User: The target is small ribosomal subunit protein bS6 from Candidatus Levybacteria, possibly just one domain of it.

Target sequence: MRKYQLTLVTKSSDSAKKKAIDSVKGMLKAAKIEKEEELGEKDLAYSIKRETKGFYTNYLFSADSLPAGFEKRLNADENVLRFLVIKL

Starting nanobody sequence: QVQLQESGGGLVQPGGSLRLSCAASGSLSDVNINGWYRQVPGKERELVATILSPSSISFADSARGRFTISRGNAKNTVYLQMNNLKPEDTAVYYCWSVDLRVGIPPTWGQGTQVTVSS

Co-folded model of the target and the binder:
Amino acid sequence: MRKYQLTLVTKSSDSAKKKAIDSVKGMLKAAKIEKEEELGEKDLAYSIKRETKGFYTNYLFSADSLPAGFEKRLNADENVLRFLVIKL
Amino acid sequence: QVQLQESGGGLVQPGGSLRLSCAASGSLSDVNINGWYRQVPGKERELVATILSPSSISFADSARGRFTISRGNAKNTVYLQMNNLKPEDTAVYYCWSVDLRVGIPPTWGQGTQVTVSS
């Protein structure tokens, strides 16, 4: 098992946030999510996908490896503004 | 875009301690991800520790229990306290920062040498 950190920036509306978080948790269903911290809504330095604010959530999780295409799927998700995956 | 400068490296005996500092050229936002990587020549950089908030701190297994990471009150400095140092901790230590308000890629410092030798 490897430990990972995902910092996720989503659109701030409740429905967009929920859709993005549900998609992430669906991709991580074989992983163990050890911690979830909502950092809340923050202003962005410039607009992303017409959003001027983003909602920040941080995950610590354990898995044997990242799911195939994990970052590609996050890049393609219309509700995800930015993300960073760190292999611990 | 901020610039990062590490300091605090040096030669220390096994079991000793060092405190590394990473000074940013400007204020770091409350959603910057900061951390430390280290590199032994001929190997890939490996994570040591990250900090996003006081409650979102992560360590590599090799550092857990021996190292701590924190930010200074002014939020323009990141510290790595390294205790009970071992020869295998010998490496160049790099500070890095990502500001997700602005975007990717990460900013890296130039590195500071830590040598643990009797």

Advisor: All structures and outcomes here are computed predictions, with no experimental measurement behind them.

User: Numbering the nanobody sequentially, what happens when its CDR2 takes leucine 52 to phenylalanine, serines 55 and 56 to arginine, and serine 58 to leucine?

Advisor: Leu52 rests against target Leu39 and Asn58, while the serines hydrogen-bond to target Lys35, Glu37 and Gln5. The design is expected to reduce affinity greatly relative to the start. No reliable binding pose emerges. Bulky replacements may disrupt those short-range hydrogen bonds.

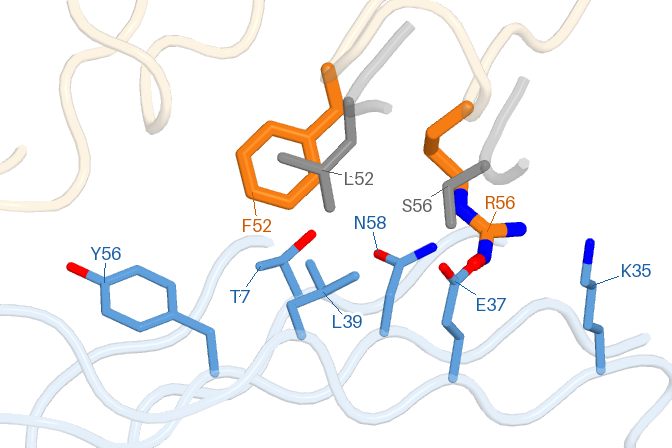
Leucine 52 to phenylalanine and serine 56 to arginine near target Glu37, Leu39 and Asn58, with old side chains gray, new ones orange and target residues blue. These views use one predicted model apiece and draw its polar contacts as dashes; the text counts only contacts that most of the models share.

User: What about valine 31 and isoleucine 33 to tyrosine, leucine 52 to tryptophan, and leucine 100 to glutamine?

Advisor: In CDR1, Val31 touches target Lys42 and Tyr56, and Ile33 touches Thr7 and Leu84. Leu52 meets target Leu39 and Asn58. In CDR3, Leu100 lies on target Thr7 and Val9, with a backbone hydrogen bond to Arg82. This design underperforms the start badly in silico. Its placement is uncertain, but larger rings may crowd the interface.

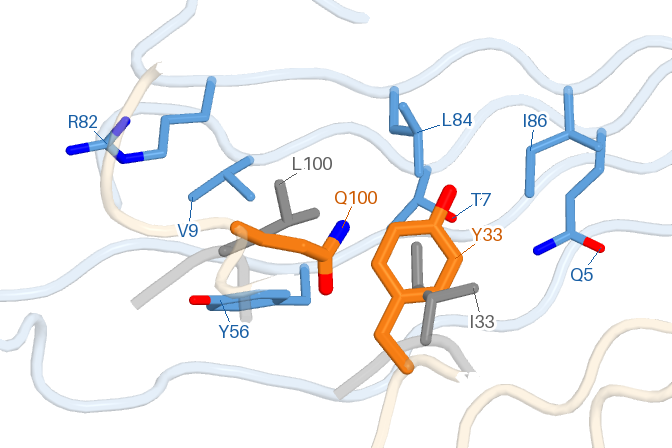
Leucine 100 to glutamine and isoleucine 33 to tyrosine, overlaid on the earlier pose near target Thr7, Val9 and Leu84.

User: And leucine 52 to phenylalanine alone?

Advisor: Replacing the leucine that sits on target Leu39 and Asn58 leaves predicted affinity about unchanged, so the start is retained. The ring keeps both contacts and reaches target Thr7. Meanwhile, binder Ile33 loses target Leu84, and Leu100 trades its backbone bond to Arg82 for one to Tyr56. Gains and losses seem to cancel.

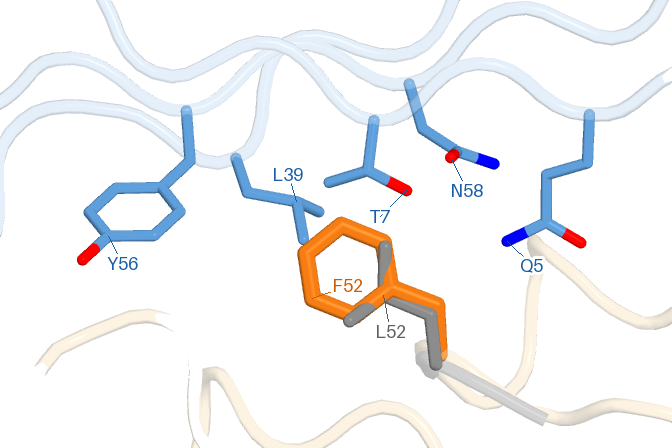
Leucine 52 to phenylalanine beside target Thr7, Leu39 and Asn58.

User: How does leucine 100 to glycine fare?

Advisor: This removes the side chain covering target Thr7 and Val9, and is computed to be unfavorable. No dependable pose results. Glycine could still make the backbone bond, so the likely cost is lost nonpolar packing or a looser loop.

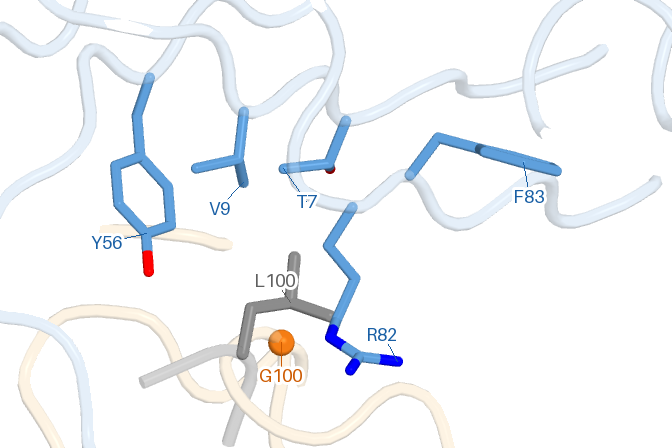
Leucine 100 to glycine near target Thr7, Val9 and Arg82.

User: And leucine 100 to serine?

Advisor: A small hydroxyl side chain replaces the same leucine over target Thr7 and Val9. Serine also underperforms in silico, with no settled pose. Since it is less flexible than glycine, missing hydrophobic bulk is the simpler inference for both.

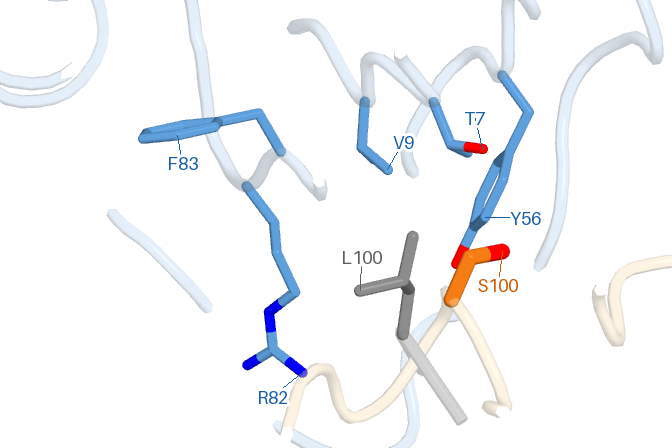
Leucine 100 to serine near target Thr7, Val9 and Tyr56.

User: What of aspartate 30 to tryptophan, serine 58 to tyrosine, leucine 100 to tryptophan, and valine 102 to phenylalanine?

Advisor: Asp30 forms a salt bridge with target Lys42, and Ser58 bonds to Gln5 and touches Leu88. Leu100 and Val102 both bond to target Arg82 through backbone. The set is expected to reduce affinity. The model cannot place it reliably, leaving crowding and the lost charge pair as possible causes.

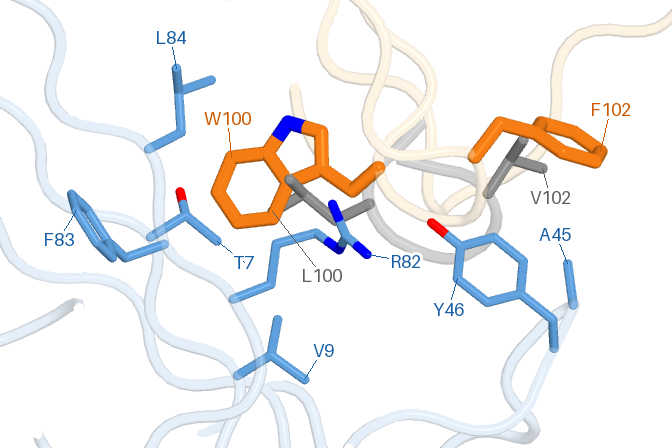
Leucine 100 to tryptophan and valine 102 to phenylalanine near target Thr7, Tyr46 and Arg82.

User: Suppose serine 55 goes to aspartate, and serine 56, serine 58 and leucine 100 all go to tyrosine?

Advisor: The serines bond to target Lys35, Glu37 and Gln5, and the leucine covers Thr7 and Val9. The combination is computed to be strongly unfavorable and yields no trustworthy pose. Tyrosine keeps a hydroxyl but holds it much farther out than serine does, probably too far for the original partners.

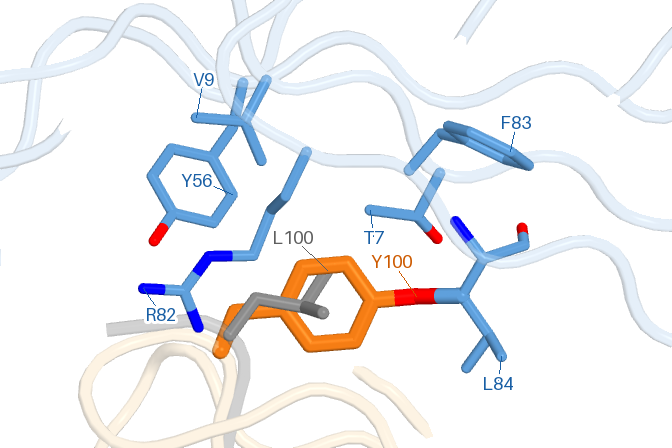
Leucine 100 to tyrosine near target Thr7, Tyr56 and Leu84.

User: How about aspartate 30 to tyrosine, serine 55 to glutamate, arginine 101 to tyrosine, and valine 102 to glutamine?

Advisor: Asp30 pairs with target Lys42, and Ser55 bonds to Lys35 and Glu37. Arg101 and Val102 make backbone hydrogen bonds to target Ala45, Tyr56 and Arg82. A large drop in affinity is expected. Without a credible pose, the loss cannot be traced to any one substitution.

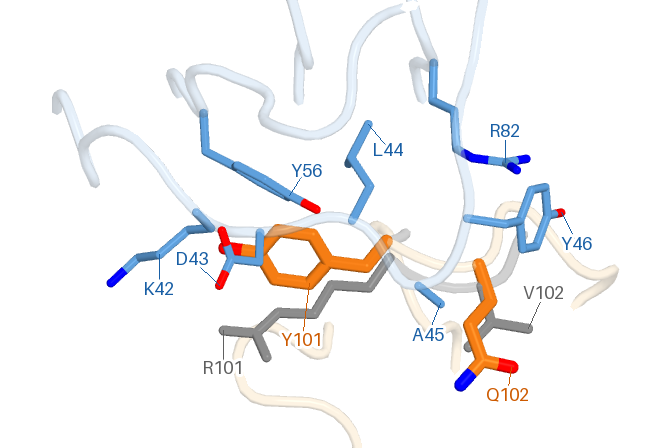
Arginine 101 to tyrosine and valine 102 to glutamine, overlaid on the earlier pose near target Ala45, Tyr56 and Arg82.

User: What about serine 53 to asparagine, isoleucine 57 to phenylalanine, leucine 100 to tryptophan, and glycine 103 to glutamate?

Advisor: Ser53 bonds to target Glu37, and Leu100 covers Thr7 and Val9. Ile57 and Gly103 only graze target Leu60 and Arg82, respectively. In silico, this design underperforms by a wide margin and finds no clear pose. Every substitution adds size, and losing the glycine may also strain CDR3.

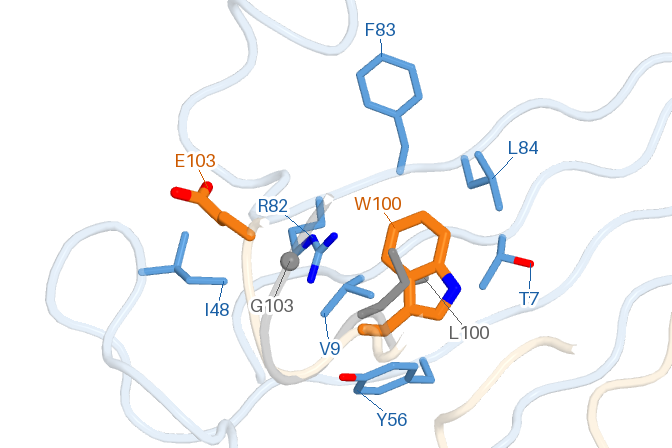
Leucine 100 to tryptophan and glycine 103 to glutamate near target Thr7, Arg82 and Leu84.

User: And leucine 52 to phenylalanine, serine 55 to lysine, leucine 100 to valine, and arginine 101 to lysine?

Advisor: The originals engage target Leu39 and Asn58, Lys35 and Glu37, Thr7 and Val9, and Ala45 and Tyr56, respectively. The result is computed to be unfavorable. Phe52 adds target Thr7, and Val100 touches Thr7 and Tyr56. However, the hydrogen bonds from binder positions 55, 58, 100 and 101 disappear, which plausibly explains the decline.

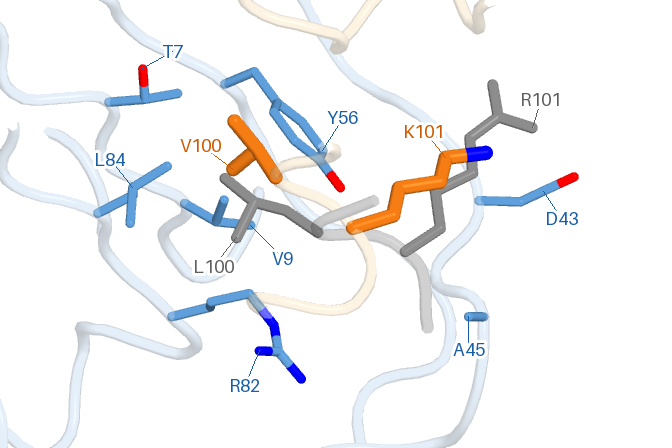
Leucine 100 to valine and arginine 101 to lysine near target Thr7, Ala45 and Tyr56.

User: What happens with threonine 50 to glutamine, serine 55 to arginine, serine 58 to lysine, and valine 102 to threonine?

Advisor: Thr50 and Ser58 bond to target Gln5, with Thr50 also touching Ile86. Ser55 bonds to target Lys35 and Glu37, and Val102 to Arg82. These substitutions are expected to reduce affinity sharply, so the start remains the best design so far. The pose is unresolved, though longer side chains may fit poorly around target Gln5.

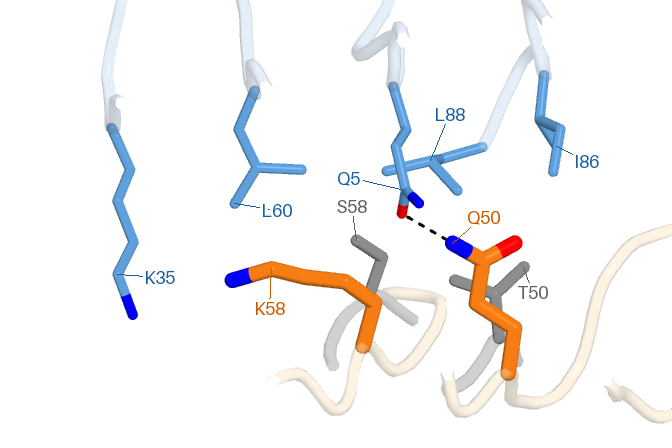
Serine 58 to lysine and threonine 50 to glutamine near target Gln5, Ile86 and Leu88.

User: How do leucine 100 to methionine and valine 102 to isoleucine fare?

Advisor: Leu100 lies on target Thr7 and Val9, and both residues bond to Arg82 through backbone. The pair outperforms the start by a large margin in silico and is carried forward. Met100 leaves target Val9 but spreads across Thr7, Tyr56, Arg82, Phe83 and Leu84. Ile102 touches target Ala45 and adds a backbone bond to Tyr46, and both keep their Arg82 bonds. Binder Ile33 loses target Leu84, and Ser55 its bond to Glu37. Flexible methionine probably molds to this patch, though the two substitutions share the credit.

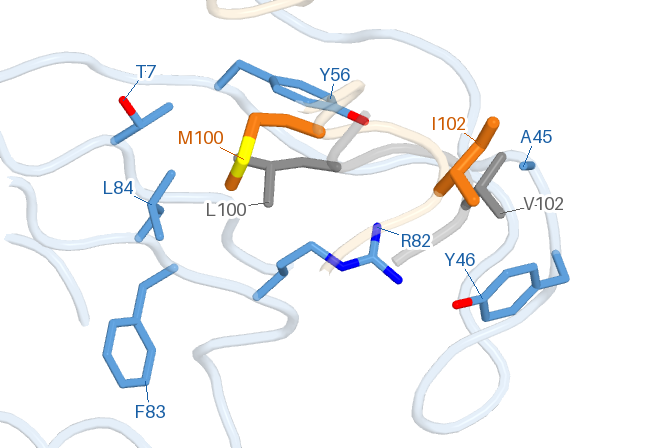
Leucine 100 to methionine and valine 102 to isoleucine among target Tyr46, Tyr56, Arg82 and Leu84.

User: On that design, what does serine 58 to glycine do?

Advisor: Ser58 bonds to target Gln5 and rests against Leu88. The substitution is expected to enhance affinity, giving a new best design so far. Gly58 loses the bond and only brushes target Leu88, so contacts do not explain the gain. Extra room or backbone freedom might.

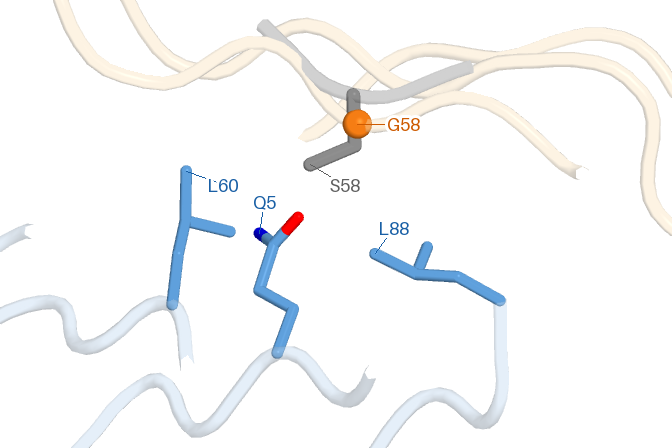
Serine 58 to glycine near target Gln5, Leu60 and Leu88.

User: What about adding isoleucine 33 to valine, serine 55 to glutamate, isoleucine 104 to threonine, and proline 105 to arginine?

Advisor: By now Ile33 touches target Thr7, and Ser55 merely skims Lys35 and Glu37. Ile104 and Pro105, in CDR3, have no steady partners. The set is computed to be favorable, and all four are kept. Val33 shifts to target Leu84, Glu55 forms a salt bridge with Lys35 and lies against Glu37, and Thr104 meets Arg82 and Leu84. Arg105 makes no lasting contact. The charge pair and new packing may both help, although Glu55 also appeared in an earlier unfavorable combination.

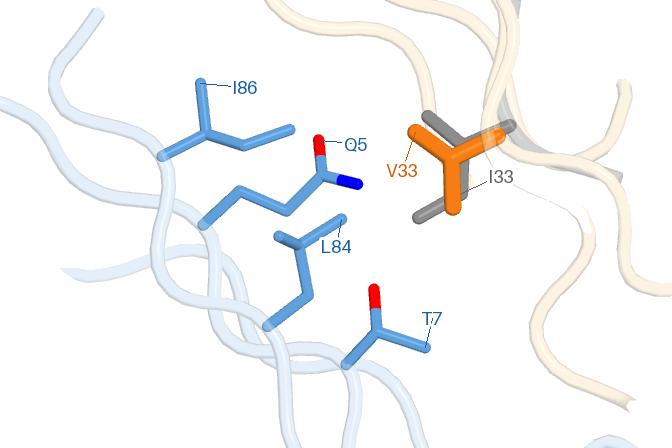
Isoleucine 33 to valine near target Thr7, Leu84 and Ile86.

User: And aspartate 30 to serine, glycine 58 to tyrosine, methionine 100 to leucine, and arginine 101 to glutamate?

Advisor: Asp30 pairs with target Lys42, Gly58 sits near Leu88, Met100 spans the patch from Thr7 to Leu84, and Arg101 makes backbone bonds to Ala45 and Arg82. This design falls far short of the best design so far in silico. Ser30 loses the salt bridge, and Leu100 no longer packs against target Arg82 or Phe83. Glu101 keeps the backbone bonds and Tyr58 gains target Leu88, but binder Leu47 and Thr50 lose Ile86. These losses probably add up.

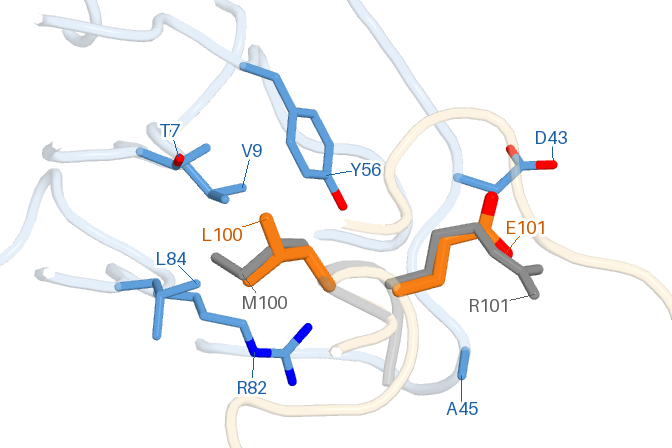
Methionine 100 to leucine and arginine 101 to glutamate near target Ala45, Tyr56 and Arg82.

User: What about glutamate 55 to aspartate with glycine 58 to arginine?

Advisor: Glu55 pairs with target Lys35, and Gly58 lightly touches Leu88. The substitutions are expected to reduce affinity and are not kept. Yet Arg58 reaches target Lys3, Leu60 and Leu88, bonds to the backbone of Tyr4 and Phe61, and pairs with Glu34. Binder Asp61 also gains a salt bridge with target Lys3. Asp55 retains target Lys35 but sits close to the like-charged Glu37. That repulsion, or the cost of accommodating arginine, may outweigh the added contacts.

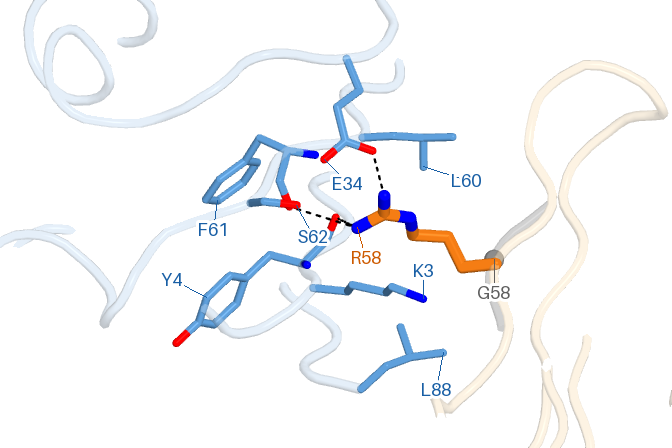
Glycine 58 to arginine near target Lys3, Glu34, Leu60 and Leu88.

User: Which design is best overall, and what does this target want?

Advisor: The best carries Val33, Glu55, Gly58, Met100, Ile102, Thr104 and Arg105. It greatly outperforms the start in silico, with a confidently modelled interface.

Its sequence: QVQLQESGGGLVQPGGSLRLSCAASGSLSDVNVNGWYRQVPGKERELVATILSPESIGFADSARGRFTISRGNAKNTVYLQMNNLKPEDTAVYYCWSVDMRIGTRPTWGQGTQVTVSS

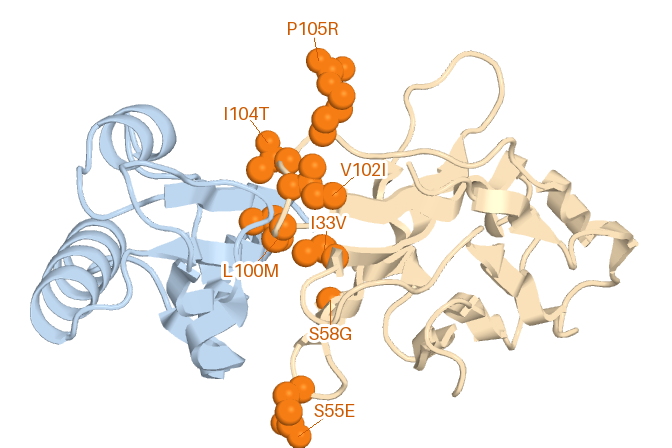
The final complex, with the target pale blue, the binder pale orange and side chains that differ from the start as orange spheres.

The predictions favor a flexible hydrophobic side chain at binder position 100, against target Thr7, Tyr56 and Arg82 through Leu84. Methionine, paired with Ile102, does best, while positions 100 to 102 make backbone bonds to target Ala45, Tyr46 and Arg82. Binder Val33, Leu47, Trp96, Val98 and Thr104 cover the target's nonpolar strip of Leu84, Ile86 and Leu88.

Around this core, the predictions favor acidic residues at binder positions 30 and 55, facing target Lys42 and Lys35. Small hydroxyl side chains at binder positions 50, 53 and 56 suit target Gln5 and Glu37. Binder position 52 accepts leucine or phenylalanine, and position 58 does best as glycine.

They disfavor glycine or serine at binder position 100. Aromatic rings there, bulky residues at 58 and positive charges at 55 also look best avoided, though these appear only in combinations.